The surface covered by this nanobody lay on a DUF3892 domain-containing protein from Pseudomonadota. It combined hydrophobic side chains on the target's strands with acidic helical residues and several lysines in loops. All structures and binding effects described here came from computation, and none was measured in an experiment.

Target sequence: MAHPDFYVSAVKYNSDSSHIAKLRVHVVDQITGRFKSDTYRDLTRPEVIEMIEGKKTFITIVKKTDGGWGRGANLEITSVKTDYLKTVRDESTKDNLENLPTF

Starting nanobody: DVQLQESGGGLVQAGGSLRLSCAASGSTRWIKSRGWWRQAPGKEREFVARIDMFGDTDLADSVKGRFTISIDSAENTLALQMNRLKPEDTAVYYCFADDRGDYWGQGTQVTVSS

Each mutant was made from the working design, the best one up to that point, and compared with it. Residues belong to the binder unless marked as the target's.

## R29K/K32H/D99E

R29 in CDR1 formed a salt bridge with target E50, as did D99 in CDR3 with target K56. K32 in CDR1 paired with target D5, lay against target F6 and V27, and hydrogen-bonded to the backbone of target V28. The mutant scored below the start. It had no reliable pose, so contacts could not explain why.

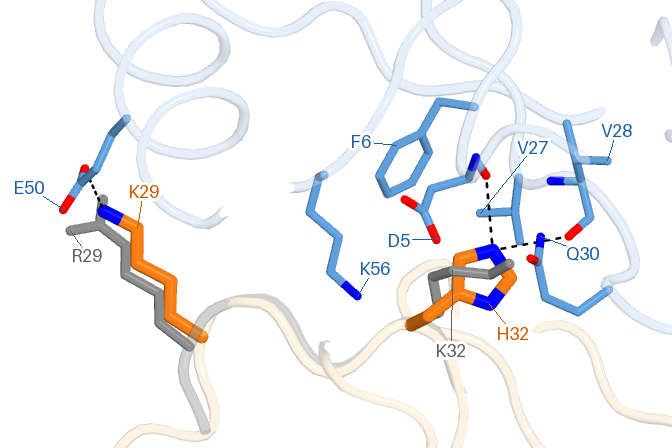
K32H and R29K near target D5, F6, V27 and E50, with old side chains gray, new ones orange and target residues blue. Here and below, any dashes link polar atoms that lie close in one sampled model; only those that persist from model to model count as bonds in the text.

## D58I/D99G/R100S

D58 in CDR2 and D99 paired with target K36 and K56, respectively, while R100 in CDR3 rested on target K55. The predicted effect was negative. No dependable pose emerged, possibly because two lysines had lost their acidic partners.

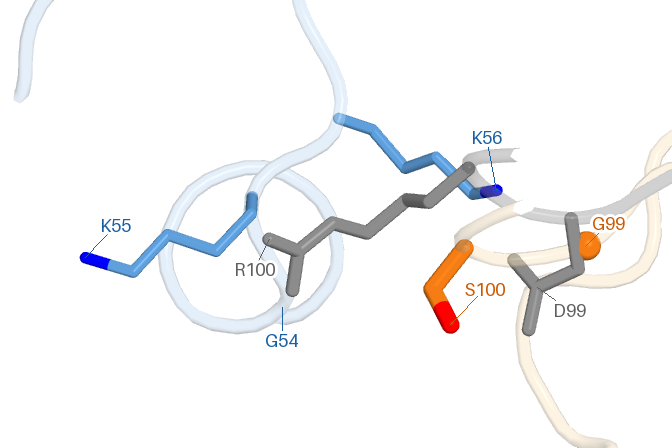
R100S and D99G, overlaid on the earlier pose, beside target G54, K55 and K56.

## K32S/D58S/D99E

The three original residues formed salt bridges with target D5, K36 and K56, respectively. By the model, this mutant was less likely to bind, and its placement was uncertain. Neither serine could keep a charge pair, which may have contributed.

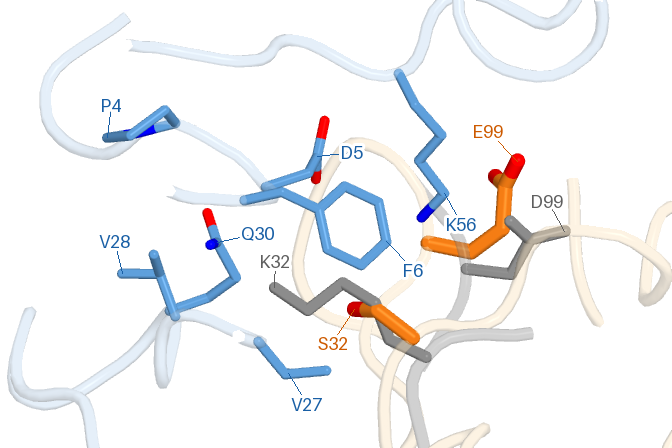
K32S and D99E near target D5, F6, V27 and K56.

## K32G

This change removed the side chain that lay across target D5, F6 and V27. It was expected to hurt. With no clear pose to inspect, the likeliest inference was that position 32 needed a side chain to cover this patch or steady the loop.

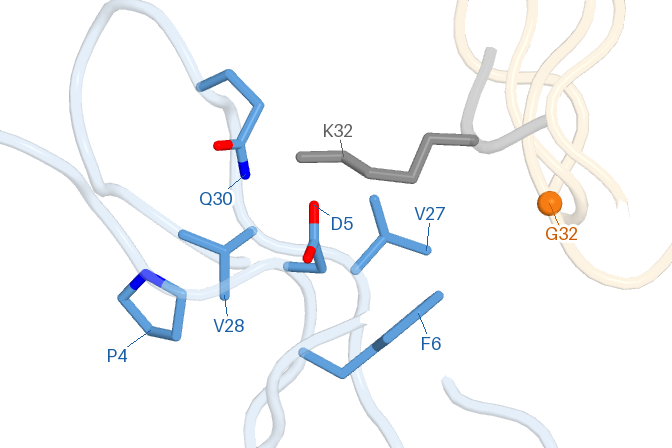
K32G beside target D5, F6, V27 and V28.

## M53I/D56W/R100Q

In CDR2, M53 touched target F6 and V27, while D56 touched target T39 and paired with target K36. R100 lay against target K55. The mutant scored above the start and became the working design.

I53 only grazed target F6 and V27, W56 rested on target T39, and Q100 hydrogen-bonded to the backbone of target K55. The unchanged F54 also reached target L43. The broad indole and the new hydrogen bond may have outweighed the lost salt bridge, though their shares were not separated here.

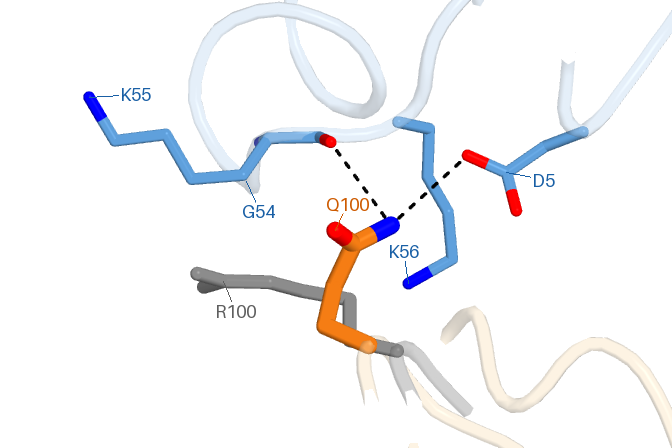
R100Q beside target G54, K55 and K56.

## K32L/S33V/D102S

K32 still paired with target D5 and contacted target V27 and V28. Neither S33 in CDR1 nor D102 in CDR3 touched the target consistently. The predicted effect was positive, and all three changes were carried forward.

L32 lay against target D5, F6, Q30 and K56, V33 brushed target V27, and S102 made no lasting contact. W30 traded a hydrogen bond to target E50 for contact with target K56, and W56 bonded to the backbone of target Y40. Q100 loosened from target K55, and R50 came near the like-charged target K36. Nonpolar packing plausibly compensated for the lysine's salt bridge, but no change was tested alone.

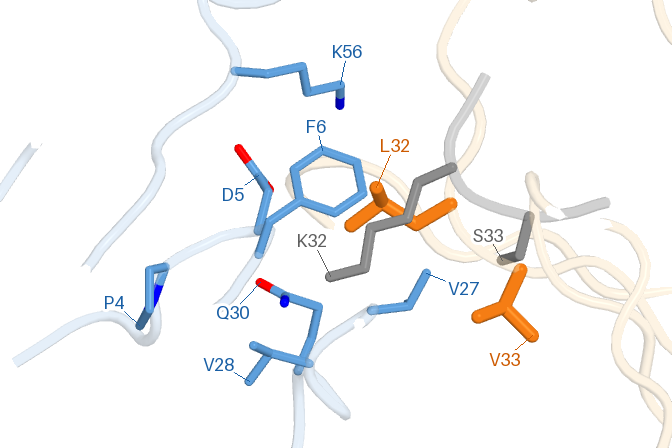
K32L and S33V near target D5, F6, V27, Q30 and K56.

## L32I/V33K/D58R

L32 covered the patch around target F6, V33 lightly touched target V27, and D58 paired with target K36. The mutant was far inferior by the score and could not be placed reliably. Possible causes included a charge beside target V27, repulsion from target K36, and isoleucine's different branching.

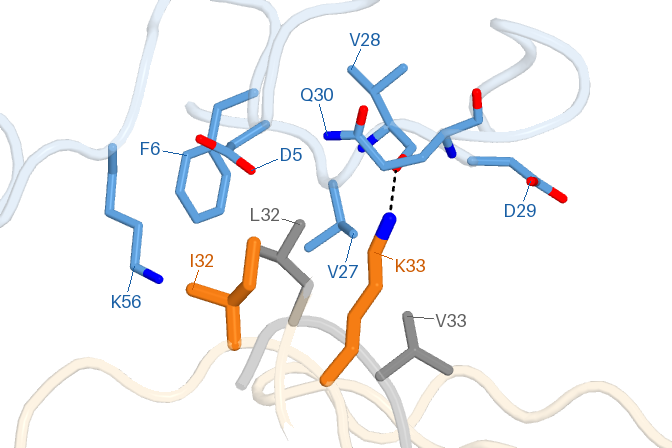
L32I and V33K near target D5, F6, V27 and Q30.

## W56G

W56 leaned on target T39 and hydrogen-bonded to the backbone of target Y40. Removing its side chain was expected to hurt greatly. No convincing pose remained, suggesting that the ring supported this edge of the interface, although glycine may also have loosened CDR2.

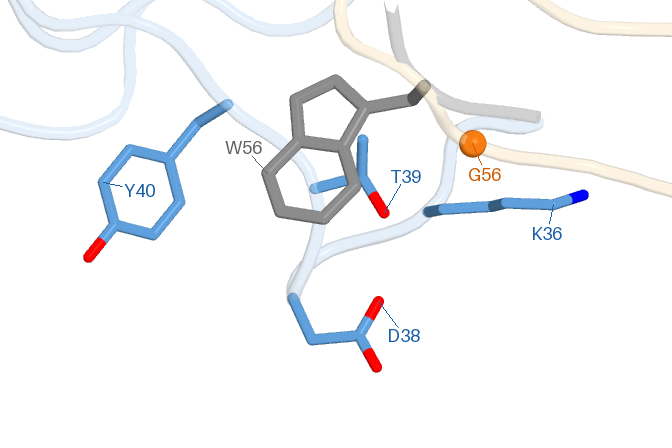
W56G beside target K36, D38, T39 and Y40.

## I53M/F54Q/D98K

I53 touched target F6, and D98 in CDR3 touched target Q30. F54 sat among target F6, V25, V27, R41 and L43. This mutant scored far below the working design, with no settled pose. A polar amide probably suited that largely hydrophobic patch poorly, but the other changes could have contributed.

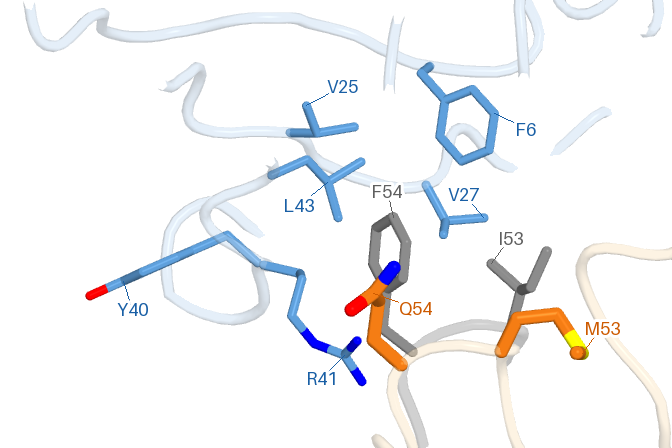
F54Q and I53M, overlaid on the earlier pose, near target F6, V25, V27, R41 and L43.

## L32K/F54D/Q100L

L32 and F54 both contacted target F6, while Q100 skimmed target K55 and K56. The model rated the mutant much less likely to bind and gave no trustworthy pose. Putting two charges around the hydrophobic patch was a plausible cause, especially as burying aspartate is costly.

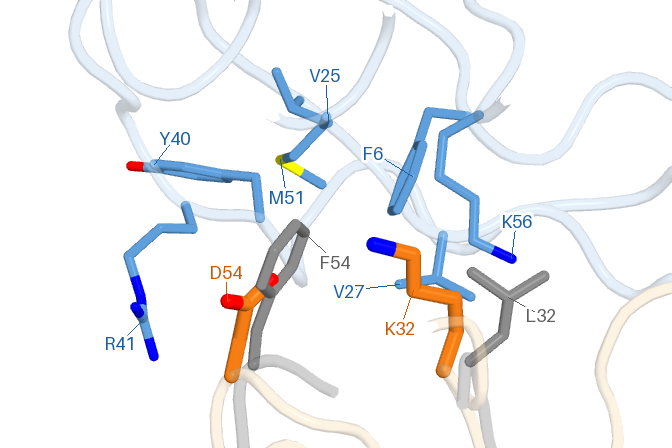
F54D and L32K, overlaid on the earlier pose, near target F6, V25, V27 and K56.

## L32E/D58T/D98V

L32 lay against target D5 and F6, D58 paired with target K36, and D98 met target Q30. The predicted effect was strongly negative. The pose was unresolved, but glutamate may have repelled target D5, and threonine could not retain the salt bridge.

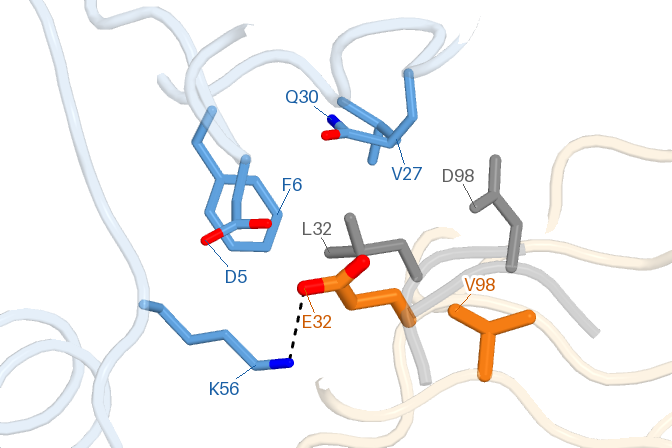
L32E and D98V near target D5, F6, Q30 and K56.

## R50S/D52T/I53T

Within CDR2, R50 sat close to target K36, D52 rested on target V27, and I53 on target F6. Together the changes were expected to hurt badly, and no firm pose was found. Any relief of charge repulsion may have been outweighed by poorer packing on the strands.

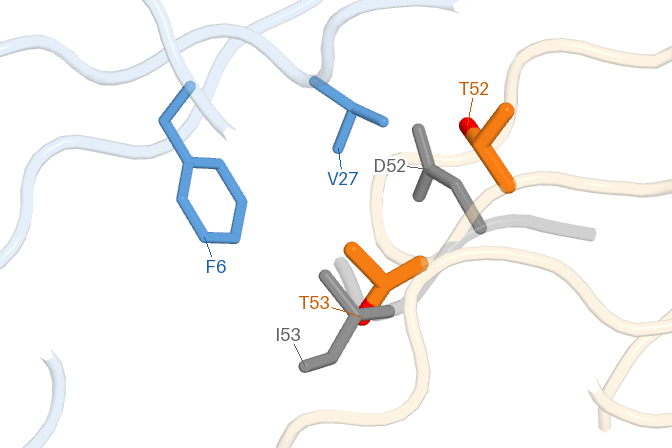
I53T and D52T beside target F6 and V27.

## L32V/D52N/D98S

L32 spanned target D5, F6, Q30 and K56, while D52 and D98 touched target V27 and Q30, respectively. By the score, the mutant was markedly inferior. Valine may have been too short, but without a reliable pose the cause stayed open.

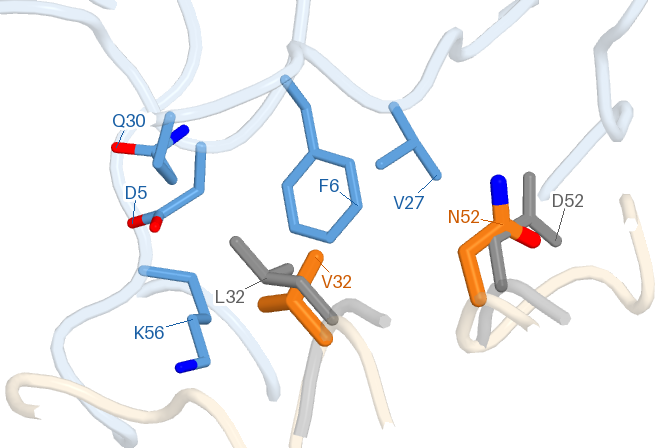
L32V and D52N near target D5, F6, V27 and Q30.

## R29H/R50A/D99L

R29 paired with target E50, and D99 with target K56. R50 and D99 also lay near like charges, target K36 and D5. The mutant scored far lower and lacked a clear pose. Losing two salt bridges perhaps cost more than easing the repulsions gained.

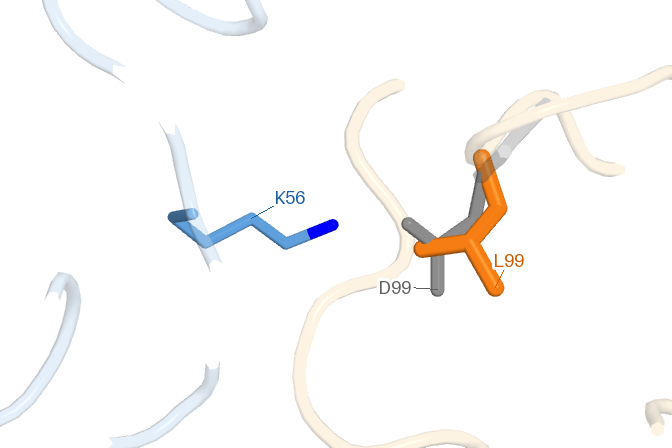
D99L, overlaid on the earlier pose, beside target K56.

## F54Y

This change added a hydroxyl to the ring nestled among target F6, V25, V27, R41 and L43. By the model, binding became far less likely. No dependable pose survived, suggesting that the site lacked room or a hydrogen-bond partner for the hydroxyl.

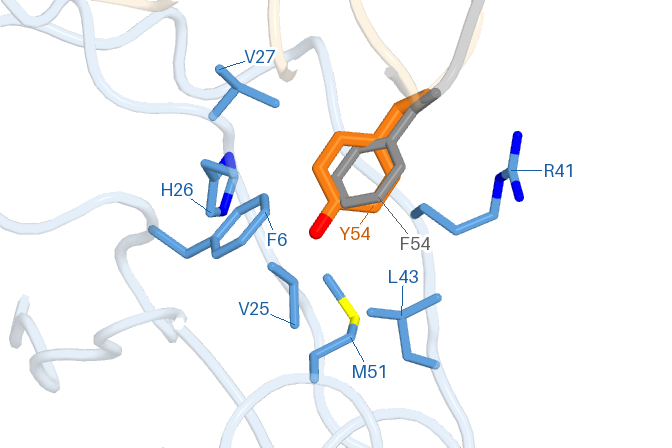
F54Y, overlaid on the earlier pose, among target F6, V25, V27, R41 and L43.

## D52L

D52 lay against target V27. The mutant was superior by the score and became the working design.

L52 contacted both target V27 and D29. R29 gained a salt bridge with target E47, and R50 now paired with target D29. W30 shifted its packing from target E50 and K56 to target L43 and E47, and L32 left target Q30. Leucine probably suited the valine better and avoided placing a negative charge near target D29.

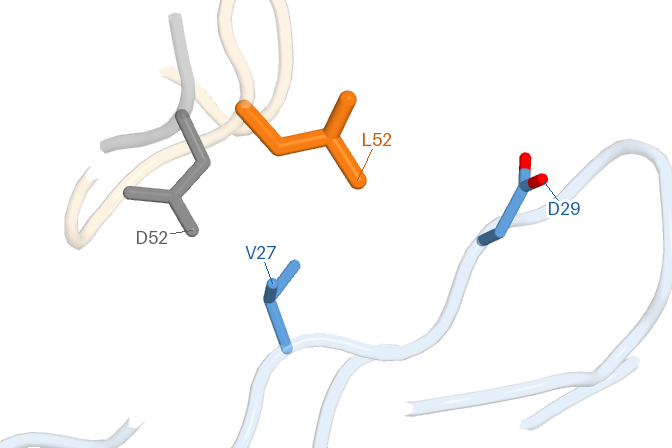
D52L beside target V27 and D29.

## R50K/L52F/Q100F

R50 paired with target D29, L52 covered target V27 and D29, and Q100 bonded to the backbone of target G54 and K55. The predicted effect was sharply negative, leaving the pose uncertain. Phenylalanine may have crowded position 52, and it could not supply glutamine's side-chain hydrogen bonds at position 100.

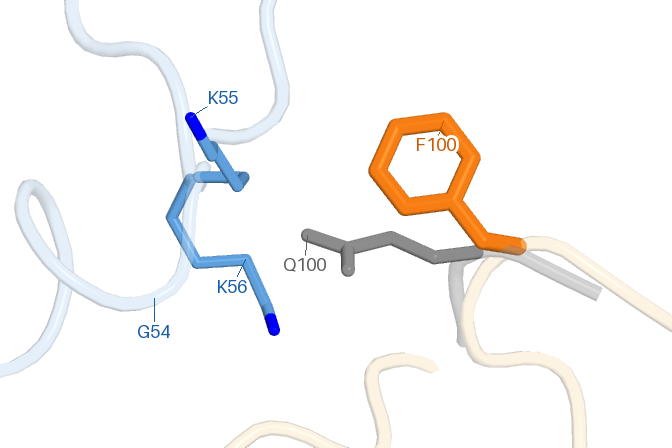
Q100F, overlaid on the earlier pose, beside target G54, K55 and K56.

## The resulting design

The best design carried K32L/S33V/D52L/M53I/D56W/R100Q/D102S. It scored far above the start, and its interface was predicted with confidence.

Final sequence: DVQLQESGGGLVQAGGSLRLSCAASGSTRWILVRGWWRQAPGKEREFVARILIFGWTDLADSVKGRFTISIDSAENTLALQMNRLKPEDTAVYYCFADDQGSYWGQGTQVTVSS

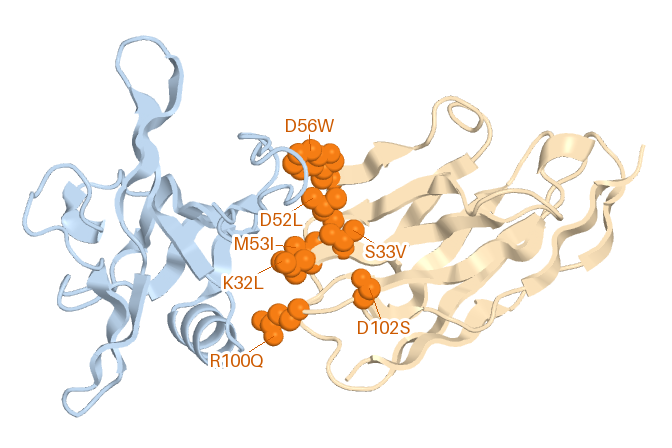
The whole final complex, with the target pale blue, the binder pale orange and side chains that differ from the start as orange spheres.

## What the target wanted

The predictions favored a hydrophobic center, with L32, L52, I53 and F54 covering target F6, V25, V27 and L43. Beside it, W56 ended up against target D29, R34, F35 and K36. Single changes gave the clearest evidence, favoring leucine over aspartate at 52, phenylalanine over tyrosine at 54, and tryptophan over glycine at 56. W30, never varied, covered target L43, E47 and M51.

Around the rim, the favored design offered complementary polar groups: R29 for target E47 and E50, R50 for target D29, D99 for target K56, and Q100 for the backbone of target G54 and K55. These positions were only changed in combinations, so their individual importance remained uncertain.

The predictions disfavored glycine at 32 or 56, added polarity at 54, and combinations that put charges on the hydrophobic patch or stripped several salt bridges from the rim at once.